Sequence edits in a minibinder against a dTDP-4-dehydrorhamnose 3,5-epimerase

The target was dTDP-4-dehydrorhamnose 3,5-epimerase from Lachnospiraceae.

Target sequence: MTFEKMPVDGCCLIKRNIPWDDRGCFSRLADIEEFKANGLNGRFVQISASKNYRKGTLRGMHMQAEPSAEEKLVCCVDGEVYDVCLDLRKDSPTYLKYCSAVLSEENGQAFYIPKGCAHGFVSLKDNSQLIYFMTSAYDPMSERGYRWNDPAFSIEWPVHPAVISEKDSKWPMIGDRDS

Starting binder sequence: SEEEIKEEIKELLKEFKYAQDKVMELSSKRTGGGVSPKKFAKYLEKSNEYSDRIKEVKDRIRELNRMLQ

Structure prediction before any mutation:
């Protein structure tokens, strides 16, 4: 694995070598010692998957607040997504900024989302599948959501979302939260 | 023959690697922002062409493996 630092501090683009042979492939998605060697928390306690049938499926923007704040490793194991890390740490020099990566089965890349940052994506192909590794278990009291098209974030989604859940379409704008 | 089948698989794996490297290059061009929507769509379309070739290569390798049973 190689670990490329992104403009949002603590966000990394992780590049895997996925050797294929006549049997198929074997791919290590996470390795706690490689994460530790690169200053990342790799103690994942919950692993989830999503199947996204249509190109233009958008999920996000999601994070958990303290005390259940999480790091998240996002892997694409089928299809392709445009993956986004949104910095919501108020003391960060990149507050309200984002970085993005194209993750696909073929490129073997993964996105590491640090604590205090929200995650979202839009699928670029039909039948895109993600696997998520979280360092904290789901805690509904800590769950926070942010509007995918909030002008404060100015996220430049490369495709217009075709499918968004009702919940994700109705997260408040960040300006509405600040009284 | 069995040897001919194994040689074809070897050549297909080389083609797979080439196409995968192209997909990675095109992913890089779309990562980090600063690319116009028109360029993003062009790179995505070209990337899809290589991904389709990868699928064809995988399907052919599975077919050839069945012949070796």
């Amino acid at each position: 694995m190689t670990f490329e630092k992104m403009p949002v501090d603590g966000c990394c683009l992780i590049k895997r070598n996925i050797p294929w042979d006549d049997r198929g492939c074997f791919s290590r998605l996470a390795d706690i010692e490689e994460f530790k060697a690169n200053g990342l928390n790799g103690r994942f306690v919950q692993i989830s998957a999503s199947k996204n049938y249509r190109k233009g499926t958008l999920r996000g923007m999601h994070m958990q607040a303290e005390p259940s704040a999480e790091e998240k490793l996002v892997c694409c194991v089928d299809g392709e997504v445009y993956d986004v890390c949104l910095d919501l740490r108020k003391d960060s020099p990149t507050y309200l900024k984002y970085c993005s990566a194209v993750l696909s089965e073929e490129n073997g890349q993964a996105f590491y989302i640090p604590k205090g940052c929200a995650h979202g994506f839009v699928s670029l192909k039909d039948n895109s599948q993600l696997i998520y590794f979280m360092t904290s278990a789901y805690d509904p009291m800590s769950e926070r959501g942010y509007r995918w098209n909030d002008p404060a974030f100015s996220i430049e989604w490369p495709v217009h979302p075709a499918v968004i859940s009702e919940k994700d379409s109705k997260w408040p704008m960040i300006g509405d939260r600040d009284s | 023959s069995e040897e001919e089948i194994k040689e074809e698989i070897k050549e297909l794996l080389k083609e797979f690697k080439y196409a995968q490297d192209k997909v990675m290059e095109l992913s890089s061009k779309r990562t980090g922002g600063g690319v116009s929507p028109k360029k993003f769509a062009k790179y995505l379309e070209k990337s899809n062409e290589y991904s389709d070739r990868i699928k064809e290569v995988k399907d052919r390798i599975r077919e050839l493996n069945r012949m070796l049973q």

All structures and effects on binding described here were computational predictions, and none was measured.

Design 1 introduced Gln20Gly + Asn48Tyr into the starting binder, the initial baseline. Gln20, in helix 1, hydrogen-bonded to the backbone of target Glu106, and Asn48, in helix 2, grazed target Lys125. The variant showed greatly reduced predicted binding and could not be placed reliably on the target. Glycine removes the hydrogen-bonding side chain and can destabilize a helix, while tyrosine may have been too bulky.

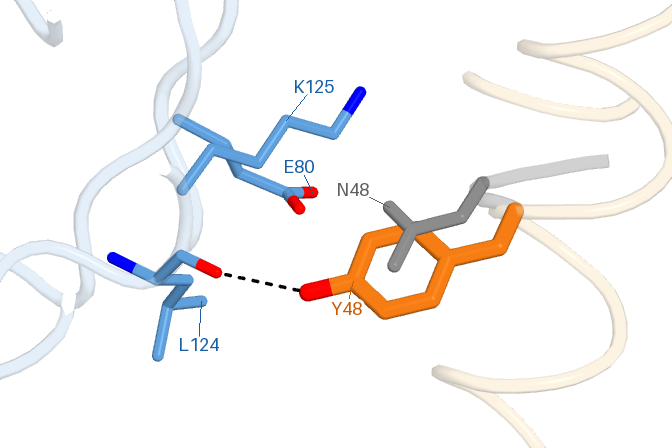
Asn48Tyr near target Glu80, Leu124 and Lys125, with the old side chain in gray, the new one in orange and target residues in blue. In every panel, a dashed line is a polar contact in that particular model; the description keeps to bonds found in a majority of the models.

Design 2 carried Phe40His + Lys58Arg, both in helix 2. Phe40 lay against target Tyr82, Val102, Leu124 and Pro158, while Lys58 touched target Trp20 and formed a salt bridge with target Glu105. The expected effect on affinity was strongly detrimental, and no dependable binding mode emerged. Arginine preserves the charge, so placing polar histidine in a hydrophobic patch was the likelier cause.

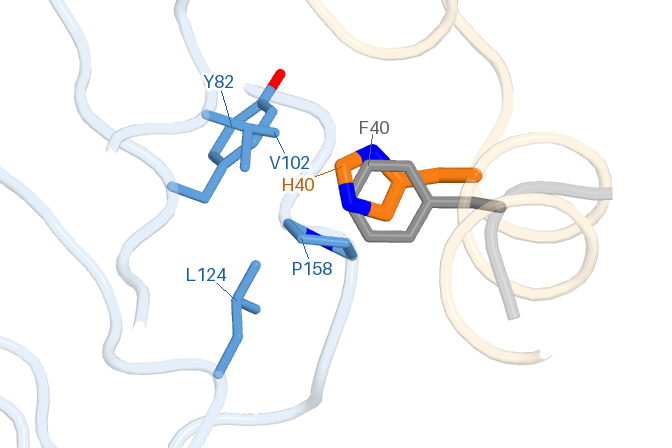
Phe40His with target Tyr82, Val102, Leu124 and Pro158.

Design 3 carried Phe16His + Pro37Leu. Phe16, in helix 1, rested on target Trp20, and Pro37, early in helix 2, had no lasting target contact. This binder was predicted to outperform the baseline and replaced it. His16 kept a ring against the tryptophan, and Leu37 reached target Pro158. The added hydrophobic contact offered a plausible explanation, although the edits were not tested separately.

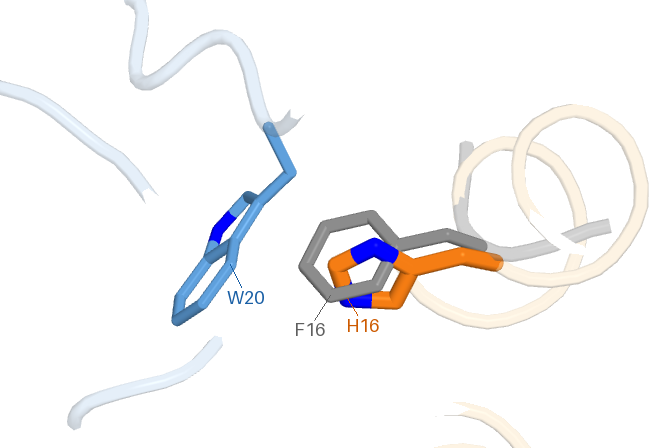
Phe16His with target Trp20.

Design 4 carried Leu37His + Lys58Ser, altering the binder's contacts with target Pro158 and with target Trp20 and Glu105, respectively. Predicted binding was essentially unchanged, and the baseline was kept. His37 hydrogen-bonded to the backbone of target Trp157, Ser58 made no persistent contact, and binder Gln20 gained a hydrogen bond to target Trp20. Either the Lys58 salt bridge contributed little or the new bonds offset its loss.

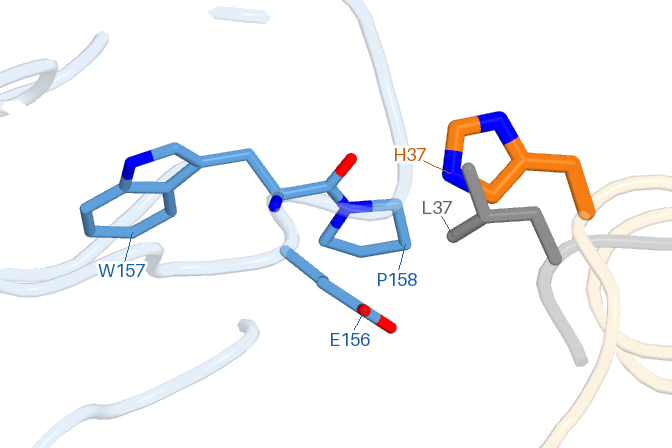
Leu37His with target Glu156, Trp157 and Pro158.

Design 5 carried Ile61Leu + Asn65Gln, toward the end of helix 2. Ile61 touched target Asp22, and Asn65 hydrogen-bonded to that residue's backbone. No appreciable effect on affinity was expected, and the baseline stood. Leu61 lost its contact, but Gln65 retained the hydrogen bond and, along with binder Leu13, now leaned against target Asp22. These conservative edits appeared only to redistribute contacts.

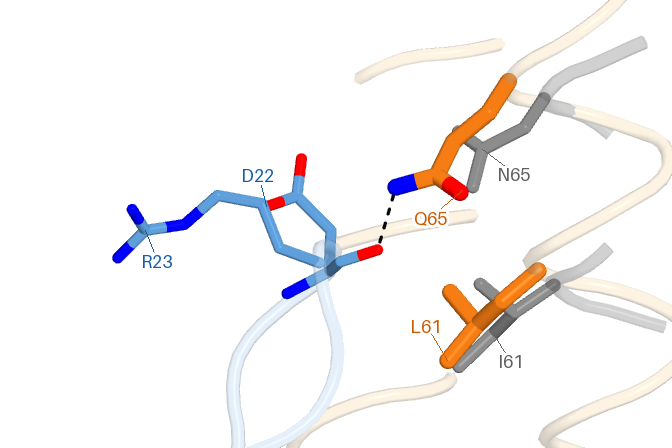
Ile61Leu + Asn65Gln with target Asp22 and Arg23.

Design 6 carried Gln20Arg + Asn48Gly. Gln20 bonded to the backbone of target Glu106, and Asn48 lay at the fringe of target Glu80 and Lys125. The binder underperformed the baseline in the prediction. Arg20 lay against target Trp20 instead, Gly48 made no lasting contact, and binder Lys58 gained a salt bridge to target Glu106. The contacts gave no clear explanation, but glycine may have weakened helix 2.

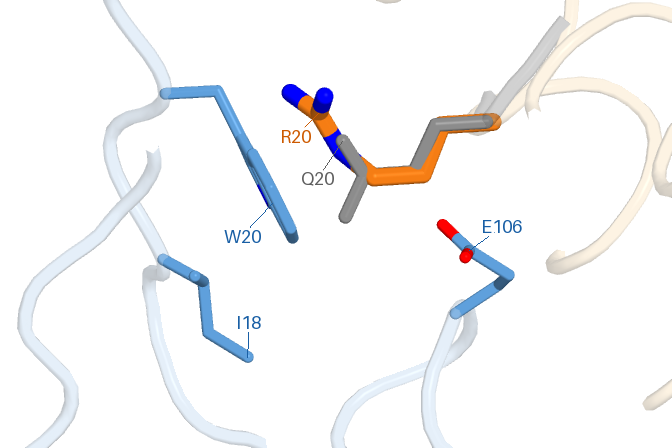
Gln20Arg with target Ile18, Trp20 and Glu106.

Design 7 carried Leu13Gly + Asn48Gly. Leu13, in helix 1, contacted target Asp21, while Asn48 only brushed target Glu80 and Lys125. The variant showed sharply reduced predicted binding, with no well-defined position on the target. Besides removing the leucine contact, the edits put a flexible glycine in each helix, which may have loosened the scaffold.

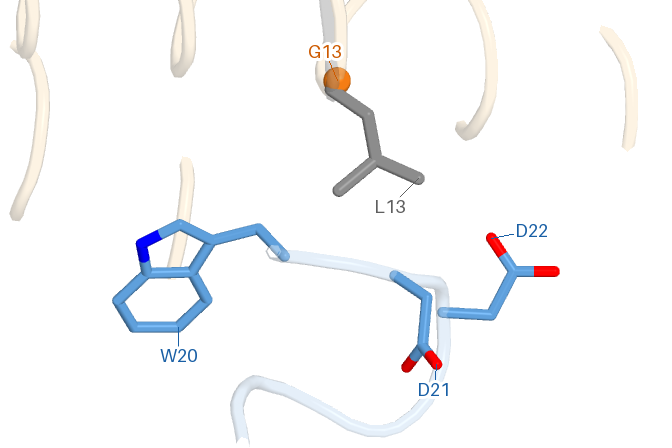
Leu13Gly with target Trp20, Asp21 and Asp22.

Design 8 carried Gln20Arg + Ser28Asn, both in helix 1. Gln20 bonded to the backbone of target Glu106, whereas Ser28 had no regular partner. The expected effect on affinity was beneficial, and this design became the baseline. Arg20 again lay against target Trp20, and the longer amide side chain of Asn28 reached target Gln109 to form a hydrogen bond. Since design 6 shared Arg20, the difference between the two lay in gaining Asn28, keeping Asn48, or both.

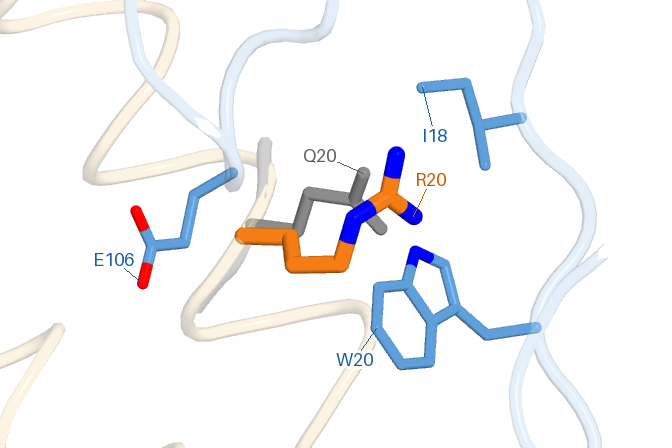
Gln20Arg with target Ile18, Trp20 and Glu106.

Design 9 carried Arg20Tyr + Asn28His, replacing the residues that contacted target Trp20 and Gln109, respectively. This binder was predicted to fall far below the baseline. Tyr20 settled against target Glu106, His28 only skimmed target Lys15, and the salt bridge from binder Lys58 to target Glu105 disappeared. Rigid rings probably could not reproduce the reach of arginine or the bonding geometry of asparagine.

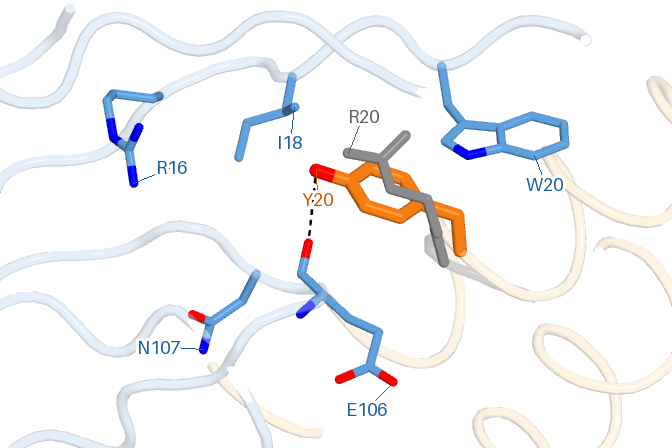
Arg20Tyr with target Arg16, Ile18, Trp20, Glu106 and Asn107.

Design 10 carried Phe40Trp + Asn48Ile. Phe40 occupied the patch formed by target Tyr82, Val102, Leu124 and Pro158, and Asn48 made marginal contact with target Lys125. Predicted binding was greatly reduced, and the arrangement of the complex was uncertain. Tryptophan may have been too large for the patch. However, every design that replaced Asn48 had also fared poorly, so either edit could have been responsible.

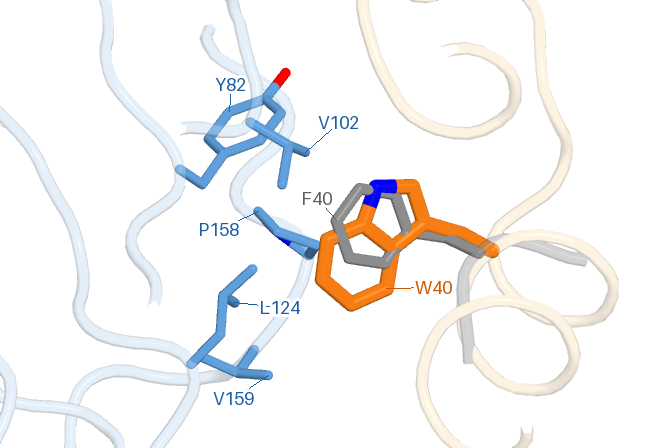
Phe40Trp, laid onto the earlier design's pose, with target Tyr82, Val102, Leu124, Pro158 and Val159.

Design 11 carried Arg20Tyr + Ser47Asp. Arg20 rested on target Trp20, and Ser47, in helix 2, lightly touched target Glu80. The expected effect on affinity was strongly detrimental, and the binder adopted no reliable orientation. Tyr20 had now appeared twice in much poorer designs, and Asp47 would have brought a negative charge close to the target glutamate.

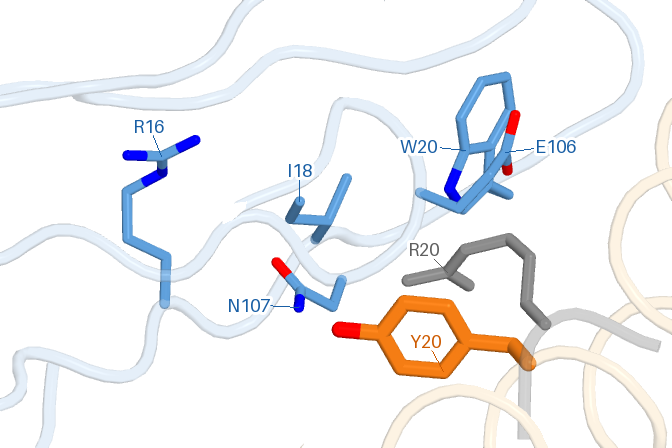
Arg20Tyr with target Arg16, Ile18, Trp20, Glu106 and Asn107.

Design 12 carried Asn28His + Gly32Gln. Asn28 hydrogen-bonded to target Gln109, and Gly32, in the loop between the helices, formed a backbone-to-backbone hydrogen bond with target Ser100. The binder was predicted to underperform the baseline. Neither new residue held a contact, and binder Thr31 lost its bond to the backbone of target Val102. Glycine may have allowed a loop conformation that fitted this target strand, and histidine again failed to reach target Gln109.

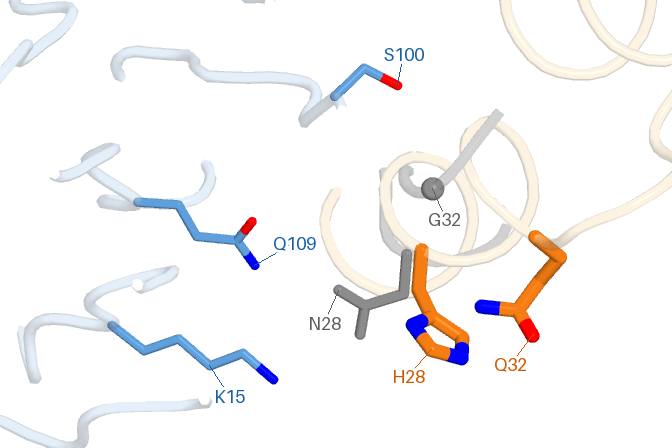
Asn28His + Gly32Gln with target Lys15, Ser100 and Gln109.

Design 13 carried His16Lys + Leu44Lys. His16 lay against target Trp20, and Leu44, in helix 2, against target Leu124. The variant showed much weaker predicted binding. Lys16 left the tryptophan and merely grazed target Asp21. Lys44 still touched target Leu124 and bonded to its backbone, but approached the like charge of target Lys55. Binder Leu13, Ile61 and Asn65 also lost their contacts with target Asp21 and Asp22. Loss of the ring at position 16 and repulsion at position 44 were both plausible causes.

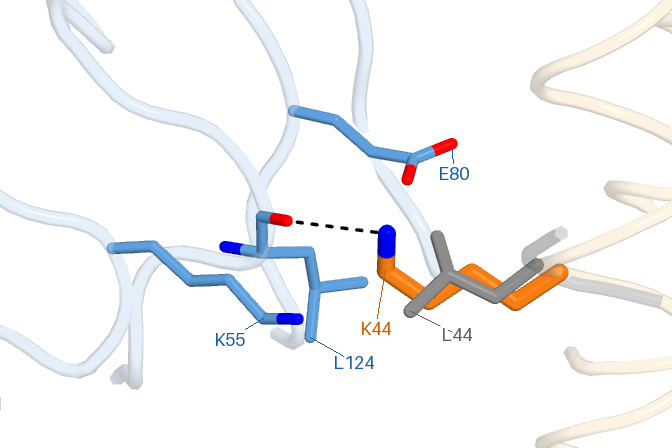
Leu44Lys with target Lys55, Glu80 and Leu124.

Design 14 carried Phe40Met + Asn65His. Phe40 spanned target Tyr82, Val102, Leu124 and Pro158, and Asn65 bonded to the backbone of target Asp22. The expected effect on affinity was strongly detrimental. His65 preserved the hydrogen bond, but Met40 retained only target Tyr82. Binder Val23 and Leu37 lost touch with target Glu106 and Pro158, respectively, although binder Leu13 gained target Asp22 and binder Lys58 paired with target Glu106. As in the other Phe40 replacements, a poorer fit to the patch was a likely contributor.

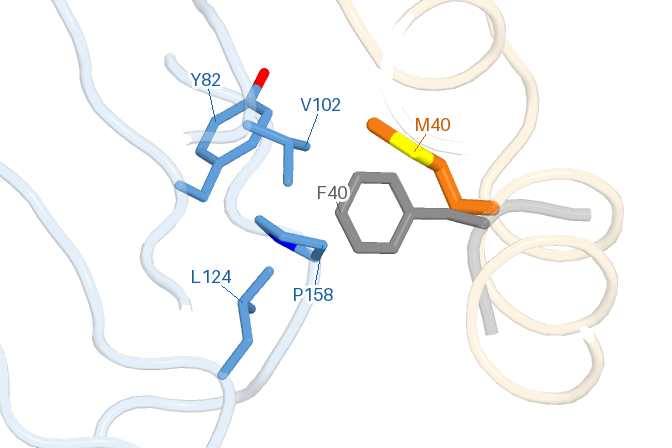
Phe40Met with target Tyr82, Val102, Leu124 and Pro158.

Design 15 carried Asn28Asp + Thr31Ser. Asn28 bonded to target Gln109, while Thr31, in the loop, touched target Ala101 and bonded to the backbone of target Val102. The binder was predicted to perform like the baseline, which was retained. Both new residues preserved these contacts, and Asp28 added a salt bridge to target Lys15, but binder Leu37 no longer reached target Pro158. Similar side-chain shapes probably explained the tolerance, and the added salt bridge brought no net gain.

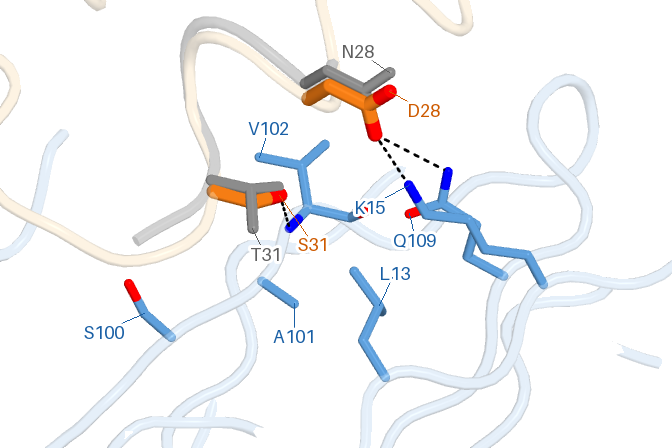
Asn28Asp + Thr31Ser with target Leu13, Lys15, Ser100, Ala101, Val102 and Gln109.

Design 16 carried Arg30Met + Leu44His. Arg30, at the end of helix 1, formed a salt bridge with target Glu80 and touched target Val102, while Leu44 contacted target Leu124. The variant showed improved predicted binding and became the baseline. Met30 stayed against target Val102, and His44 hydrogen-bonded to target Glu80 while remaining on target Leu124. Binder Asn28 gained a bond to target Lys15, whereas binder Ser27 and Phe40 lost contact with target Val102 and Leu124, respectively. Histidine apparently took over as the glutamate's partner and, being mostly neutral, could avoid the repulsion suspected for Lys44. Neither edit was isolated.

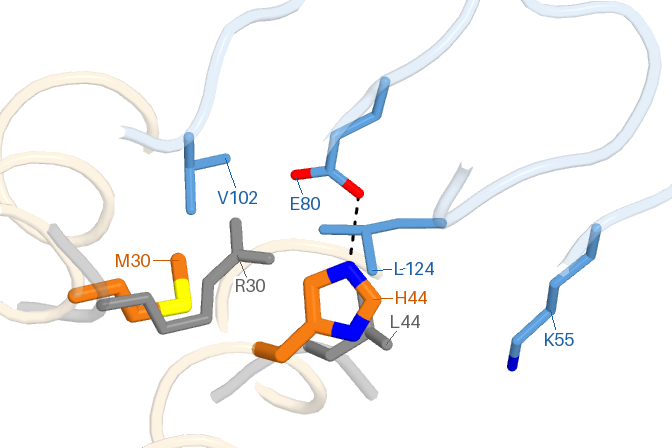
Arg30Met + Leu44His with target Lys55, Glu80, Val102 and Leu124.

Design 16 was the best overall and combined Phe16His + Gln20Arg + Ser28Asn + Arg30Met + Pro37Leu + Leu44His. Its interface was modelled with confidence, and its predicted binding was far better than that of the starting binder.

Final binder sequence: SEEEIKEEIKELLKEHKYARDKVMELSNKMTGGGVSLKKFAKYHEKSNEYSDRIKEVKDRIRELNRMLQ

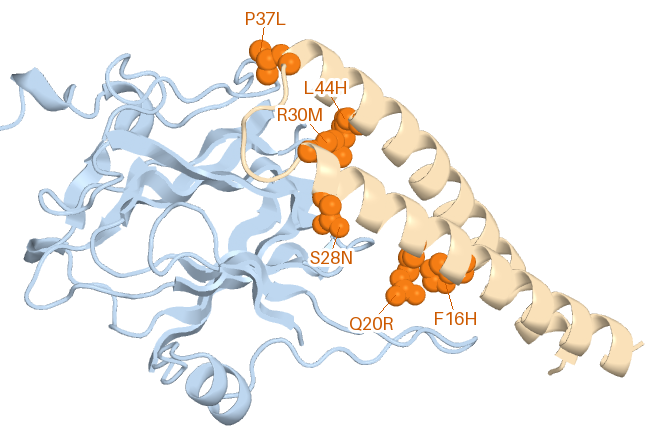
The final complex, with the target in pale blue, the binder in pale orange and side chains that differ from the start as orange spheres.

Because edits were made in pairs, preferences at individual positions remained inferences. The predictions favored phenylalanine at binder position 40, against target Tyr82, Val102 and Pro158, with Leu37 and Met30 extending the hydrophobic contact. At target Trp20, they favored a ring at binder position 16 and arginine at position 20, which in the final design also bonded to the backbone of target Ile18. Among polar contacts, they favored asparagine or aspartate at binder position 28, facing target Lys15 and Gln109, histidine at position 44, facing target Glu80, and a loop retaining Gly32 beside target Ser100. Binder positions 31, 37, 58, 61 and 65 tolerated some variation. The predictions argued against replacing binder Phe40 or the seemingly peripheral Asn48, and against glycine within the helices, tyrosine at position 20, histidine at 28 and lysine at 16. They also disfavored designs that brought like charges together, with binder Lys44 near target Lys55 or binder Asp47 near target Glu80.